# Editing a minibinder against the FliG C-terminal domain

The starting design was a three-helix minibinder of 71 residues, set against a mostly helical surface of a bacterial protein containing the C-terminal domain of the flagellar motor switch protein FliG. All structures were predicted, and every binding outcome was inferred from them without measurement.

Target sequence: MFQQLPILDFDEIEHIDDRLVMDAIAKSNNINITLALIDASTAIKTKIFKNMPRSRASIIREEMINKLKTYTPRGGELAQRYILELINKRIIEDL

Starting binder sequence: MTIKEKLKKLIKRSIKKAKKDFKNYDEEDAKRFLEKGIEIAEKKAGNPDEDDDTLLDILFEALSEVNKQSQ

A model of the two together, with the target as the first chain:
Amino acid sequence: MFQQLPILDFDEIEHIDDRLVMDAIAKSNNINITLALIDASTAIKTKIFKNMPRSRASIIREEMINKLKTYTPRGGELAQRYILELINKRIIEDL
Amino acid sequence: MTIKEKLKKLIKRSIKKAKKDFKNYDEEDAKRFLEKGIEIAEKKAGNPDEDDDTLLDILFEALSEVNKQSQ
């Protein structure tokens, strides 16, 4: 029985340990993070940005602006799912 | 430097890319989109000493607002 269950919703990222977020973000490329954040809440954007180098966060902020007109909700959902899978893989590994 | 000038400087790459990616966007529409976002962001910022990441966040939210109006 797991001490920490996998999270099912991208919004749950707001409340999980920063180390789990940092690990997933380090394994994600900038395009995927960009797409995952365009429709994300301010709280989630803040949580994600605090778990990467400031220079990387600035690049992604600019990329979010660049991608806004061509962004699709489907692309965002897939990007968010990928990040969730990375977090959940680490949660399971840490058990 | 005015808030407007600061915002334009911060998205300089985005403006340059819009011109370069002409086949994917109407160049005039892309410029109009960005200028509308800058106008809204300027009103929200209030203080020219806002840090760059805060200004980018305000601009992103303004552009999202403009984008929703076009739908």

Binder helix 3 supplied most of the interface. Its Phe60 lay against target Ile38, Lys45, Met64, Ile65 and Leu68, while binder Asp51, Asp53, Asp57 and Glu61 faced a basic patch formed by target Lys45, Arg54 and Arg61. Each round edited the best design so far, called the incumbent.

## Helix 3 and its surroundings

In round 1, D57W/F60V was predicted to make the binder a far looser partner. Binder Asp57 had formed a salt bridge with target Arg61, and the variant found no reliable placement. Losing that charge or shrinking binder Phe60 could each have been responsible.

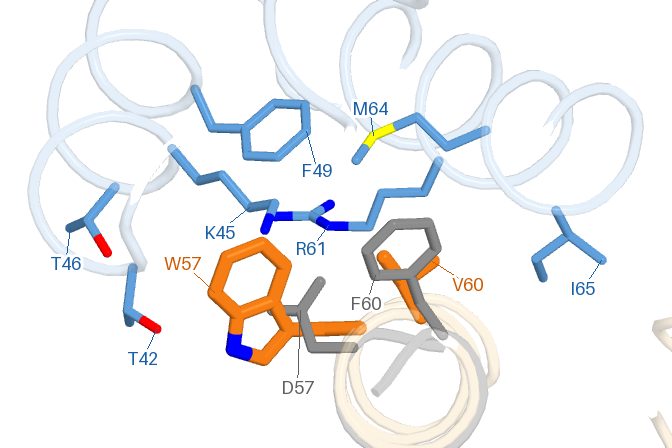
D57W/F60V near target Lys45, Arg61, Met64 and Ile65, with old side chains gray, new ones orange and target residues blue. The close-ups each come from a single predicted structure, whose polar contacts are dashed; a bond that most other predictions lack is treated as absent in the text.

Versus the incumbent, D51A in round 2 had far worse predicted binding. Binder Asp51, in the loop before helix 3, had paired with target Arg54. Alanine cannot do so, and the lack of a dependable pose suggested that the acid helped position this design.

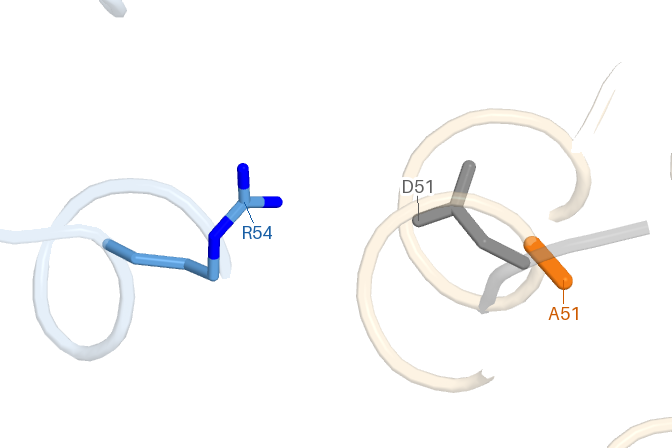
D51A beside target Arg54.

Round 3 indicated that L56N would probably compromise binding. Binder Leu56 had rested against target Arg61 and Glu62, whereas asparagine met Ile65 instead. The polar amide may have covered those long side chains less well, and a new salt bridge from binder Lys17 to target Glu62 did not compensate.

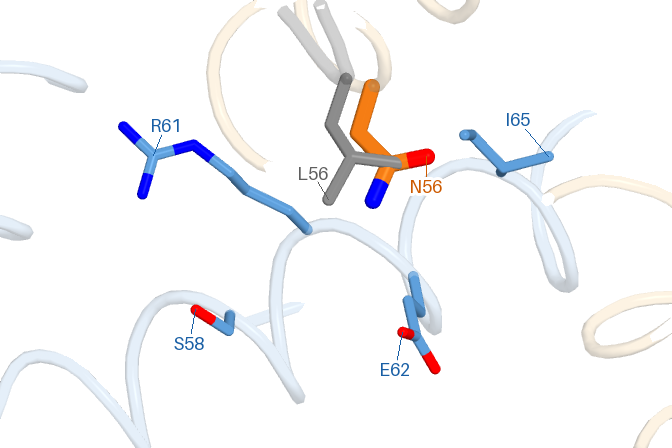
L56N among target Ser58, Arg61, Glu62 and Ile65.

Next to the incumbent, the D57F/E61R variant of round 4 was predicted to bind far worse. The edits removed the acids paired with target Arg61 and Lys45, and no clear binding mode remained. Placing arginine near that basic patch may have added repulsion.

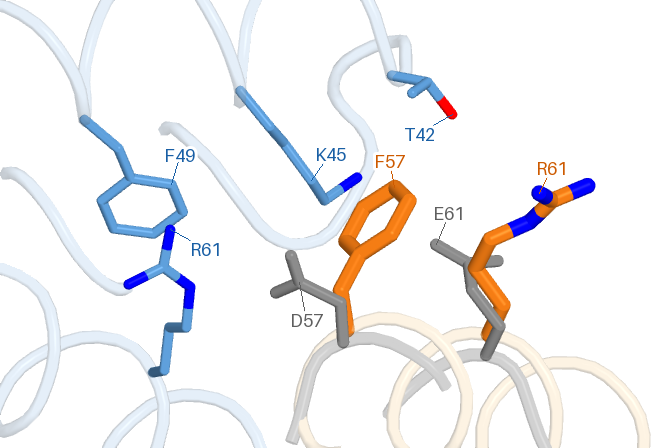
D57F/E61R near target Thr42, Lys45, Phe49 and Arg61.

With D53G/F60W, round 5 produced a far looser predicted partner. Binder Asp53 had bridged target Arg54 and Arg61 and hydrogen-bonded to Ser58. Glycine offers none of these side-chain interactions, and tryptophan may have crowded the phenylalanine's site, but the pose was too uncertain to tell.

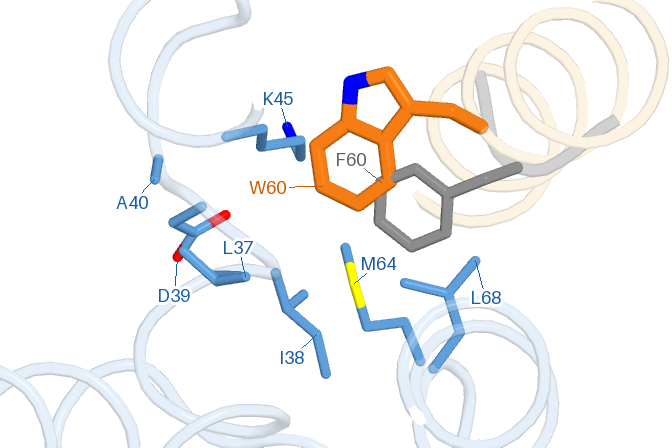
F60W, overlaid on the earlier design's pose, near target Ile38, Lys45, Met64 and Leu68.

In round 6, F60G bound far worse than the incumbent in the prediction. Removing the ring that joined target Ile38, Met64, Ile65 and Leu68 left no trustworthy pose. This single edit implicated binder Phe60 as a hydrophobic anchor, although glycine may also have destabilized the helix.

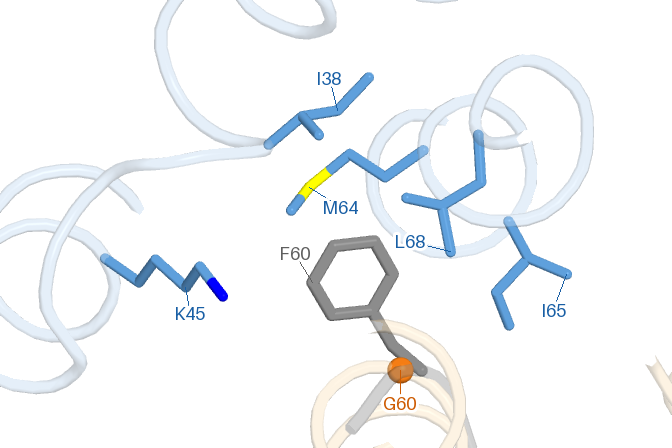
F60G among target Ile38, Lys45, Met64, Ile65 and Leu68.

Round 7 suggested that S14E/D53T/F60M/S64F would probably compromise binding severely. Binder Ser14 had only grazed target Glu62 and Asn66, and binder Ser64 target Leu68, but the well-connected Asp53 and Phe60 were replaced alongside them. The placement became uncertain, and no single edit could be blamed.

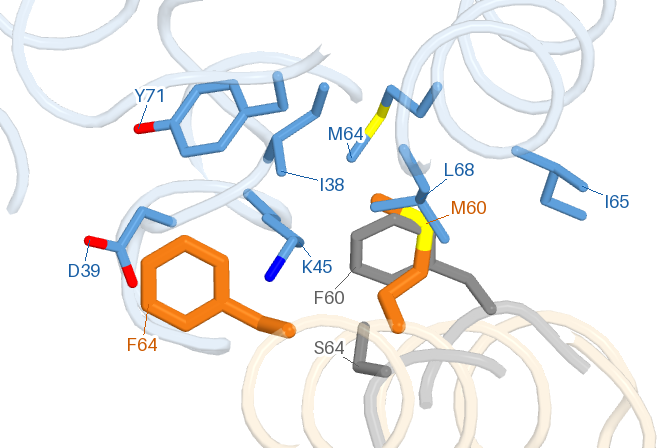
F60M/S64F near target Ile38, Asp39, Met64 and Leu68.

The Y25I/F60R variant of round 8 was computed to bind far worse than the incumbent. Binder Tyr25 had made no consistent target contact, so a charge in the largely nonpolar site of binder Phe60 was the likelier reason that no convincing complex emerged.

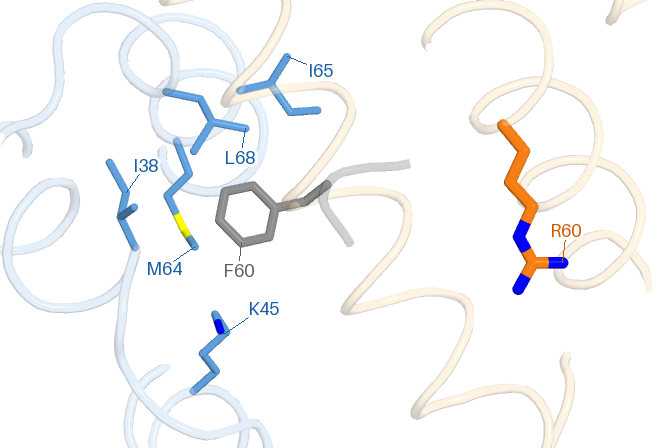
F60R, overlaid on the earlier design's pose, near target Ile38, Lys45, Met64 and Leu68.

Engineering R13V/K17F into helix 1 in round 9 left predicted binding about unchanged. Binder Val13 gave up the arginine's salt bridge to target Glu62, while binder Phe17 settled against target Asn66, which lysine had only brushed. The effects may have cancelled, or both may have been small.

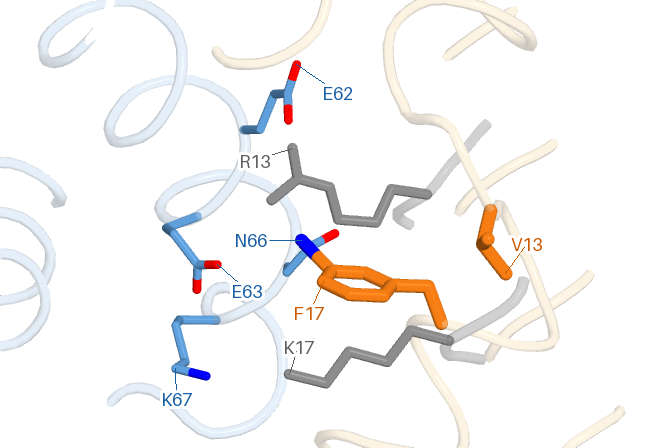
R13V/K17F near target Glu62, Glu63, Asn66 and Lys67.

Versus the incumbent, D53W/S64V in round 10 had far worse modelled binding. Binder Ser64 had scarcely reached the target, whereas tryptophan replaced an acid engaged with target Arg54, Ser58 and Arg61. Losing that polar network plausibly explained the unresolved pose, although the edits were not separated.

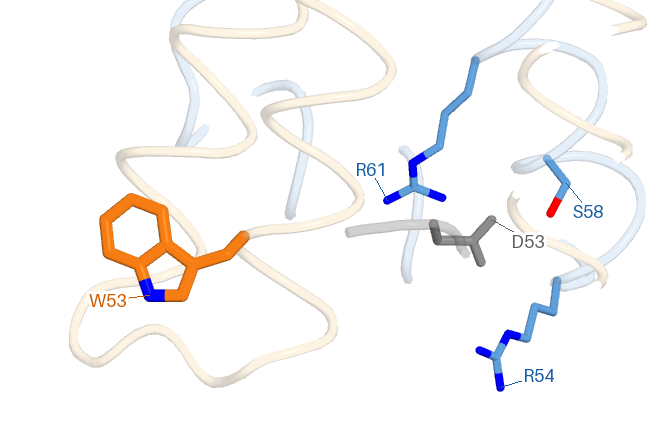
D53W, overlaid on the earlier design's pose, beside target Arg54, Ser58 and Arg61.

In round 11, F60T was expected to compromise binding greatly. Threonine was presumably too small and polar to span target Ile38, Met64, Ile65 and Leu68, and the binder again lacked a reliable position. The starting design remained the incumbent.

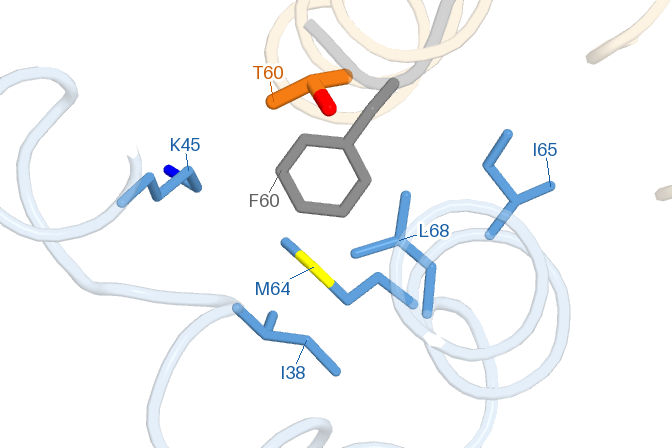
F60T, overlaid on the earlier design's pose, among target Ile38, Met64, Ile65 and Leu68.

## Along the target helix from Arg54 to Lys69

Next to the incumbent, the L34F/N67H variant of round 12 was predicted to bind better. Binder Phe34 reached target Ile65, where leucine had made no lasting contact, and binder His67 lay against target Leu68 and Lys69, which asparagine had only skimmed. The added packing apparently outweighed a lost salt bridge between binder Glu61 and target Lys45. Both edits were carried forward.

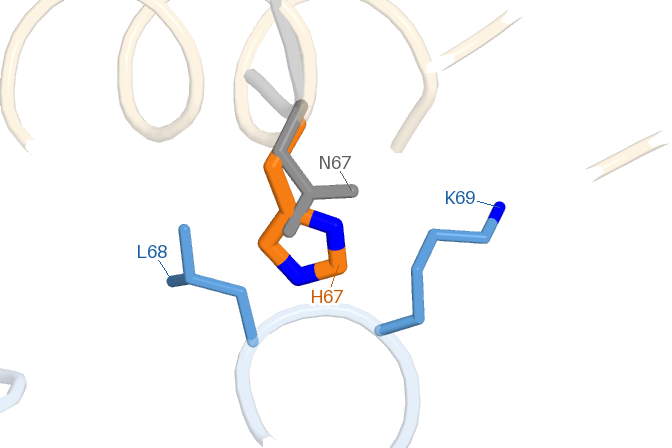
N67H beside target Leu68 and Lys69.

In round 13, A18G made the binder a tighter predicted partner and was kept. Both residues merely grazed target Asn66, so local contacts did not explain the gain. Elsewhere, binder Arg13 and Ser14 gained packing against target Glu62, and Ser14 against target Ile65, while binder Phe34 lost its contact. Removing the methyl group may have let helix 1 settle closer.

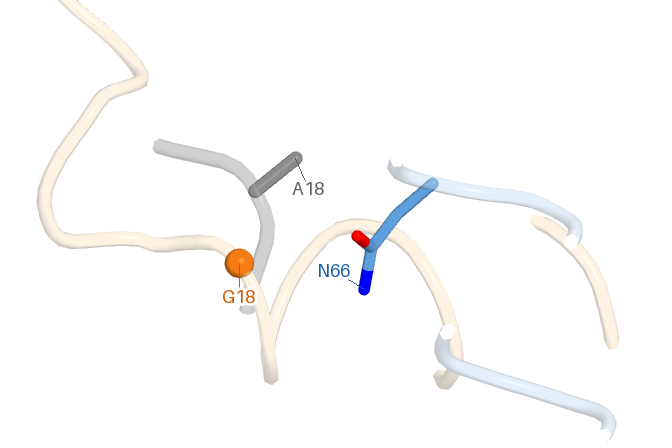
A18G beside target Asn66.

Versus the new incumbent, L56F/F60L in round 14 had far worse computed binding. Binder Leu60 retained target Met64 and Ile65 but lost Ile38, Lys45 and Leu68. Binder Phe56 lost target Glu62, and binder Asp53 left target Ser58. Hydrophobicity alone thus seemed insufficient at position 60, although the other edit may have contributed.

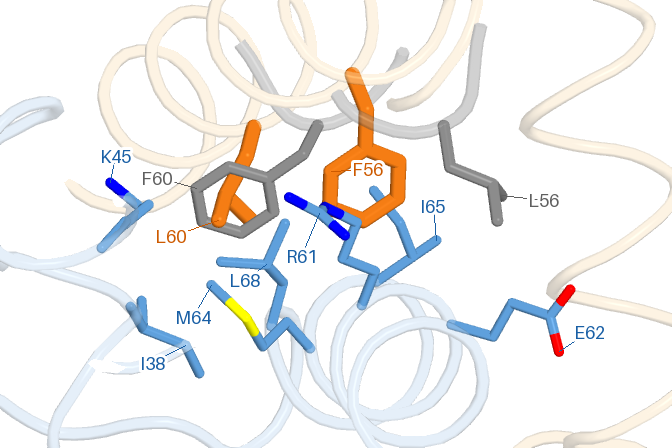
L56F/F60L near target Ile38, Arg61, Glu62, Met64, Ile65 and Leu68.

Round 15 indicated that G18D/D53E would probably leave binding essentially untouched. Binder Asp18 gained a salt bridge to target Lys67. The longer acid at binder position 53 shifted its salt bridge from target Arg61 to Arg54 and lost Ser58, while a backbone hydrogen bond between binder Ser14 and target Asn66 disappeared. Gains and losses apparently balanced, and neither edit was kept.

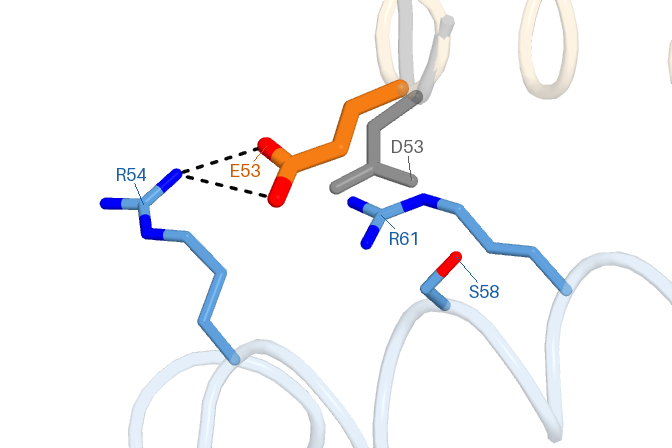
D53E beside target Arg54, Ser58 and Arg61.

## The rim around target Asp39, Asn66 and Leu68

The S14L/F22Q/D29E/S64K variant of round 16 was predicted to bind better than the incumbent and replaced it. Where serine had only brushed target Leu68, binder Lys64 packed against it, paired with target Asp39 and hydrogen-bonded to the backbone of target Ile38. Lysine's nonpolar stem and charged tip plausibly suited this mixed surface. Binder Gln22 added a hydrogen bond to the backbone of target Asn66, while binder Leu14 and Glu29 kept their predecessors' contacts.

Binder Phe34 also regained target Ile65, although some contacts lapsed, including a salt bridge from binder Asp21 to target Lys67. No edit could be credited alone.

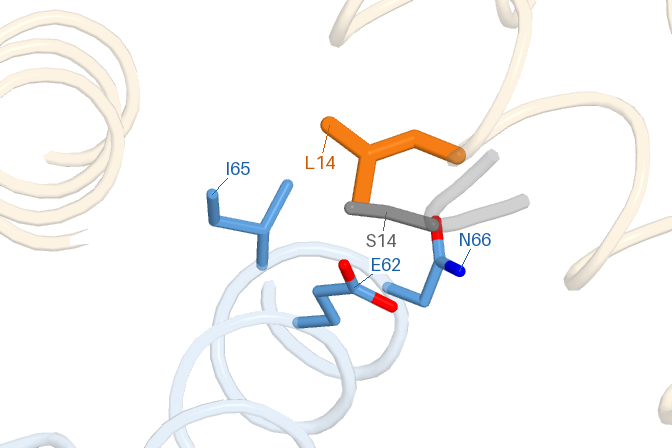
S14L beside target Glu62, Ile65 and Asn66.

With L14S/Q22F/F34L/H67R, round 17 yielded a far looser predicted partner and was discarded. Restoring the original binder residues at 14, 22 and 34 reduced packing on target Ile65 and hydrogen bonding with Asn66 to glancing contacts. Binder Arg67 lay against target Leu68, whereas histidine had met Lys69. The loss may have been cumulative.

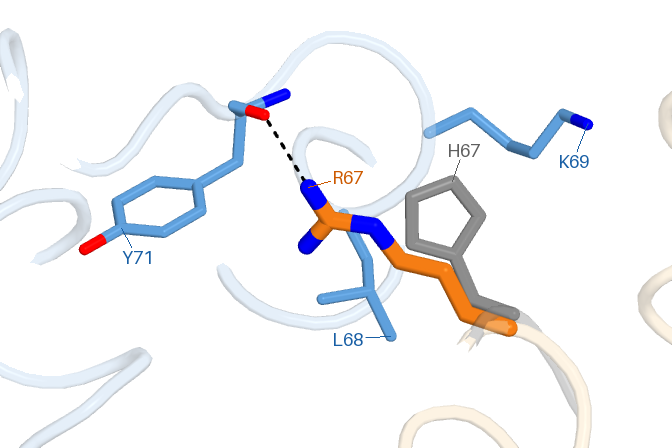
H67R near target Leu68, Lys69 and Tyr71.

Versus the incumbent, L14S/F34L/L56K/K64S in round 18 was predicted to bind about equally well and was not adopted. Packing by binder Leu14 and Phe34 faded, as did the polar contacts of Lys64 and Gln22. Binder Lys56, however, preserved leucine's packing on target Arg61, Glu62 and Ile65, and added hydrogen bonds to Ser58 and a salt bridge to Glu62. Its long stem, which asparagine lacked, may have allowed it to offset the losses.

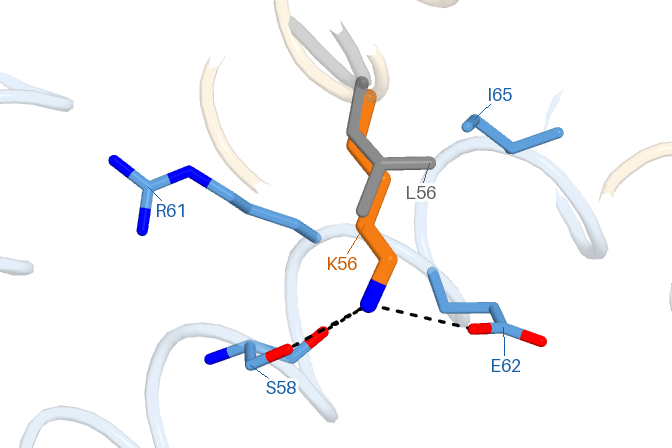
L56K among target Ser58, Arg61, Glu62 and Ile65.

## The whole interface

The best design came from round 16. It carried S14L/A18G/F22Q/D29E/L34F/S64K/N67H, had a confidently modelled interface and was predicted to bind far better than the start.

Final binder sequence: MTIKEKLKKLIKRLIKKGKKDQKNYDEEEAKRFFEKGIEIAEKKAGNPDEDDDTLLDILFEALKEVHKQSQ

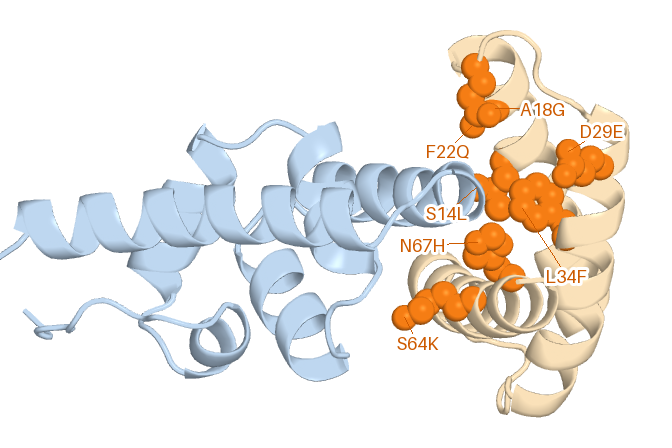
The final complex, with the target pale blue, the binder pale orange and side chains differing from the start as orange spheres.

The predictions favored phenylalanine at binder position 60, against target Ile38, Met64, Ile65 and Leu68. They also favored acids at binder positions 51, 53, 57 and 61, toward the basic patch, although only Asp51 was tested alone and it was not among the final contacts. Binder position 56 appeared to need an aliphatic stretch, from leucine or possibly lysine, along target Arg61 and Glu62.

Around this core, the predictions preferred binder Gly18 and, in combination, packing from Leu14, Phe34 and His67 with polar contacts from Gln22, Glu29 and Lys64. They argued against replacing binder Phe60, removing the acids facing target Arg54 and Arg61, or stripping several contacts around target Ile65 and Asn66 without compensation.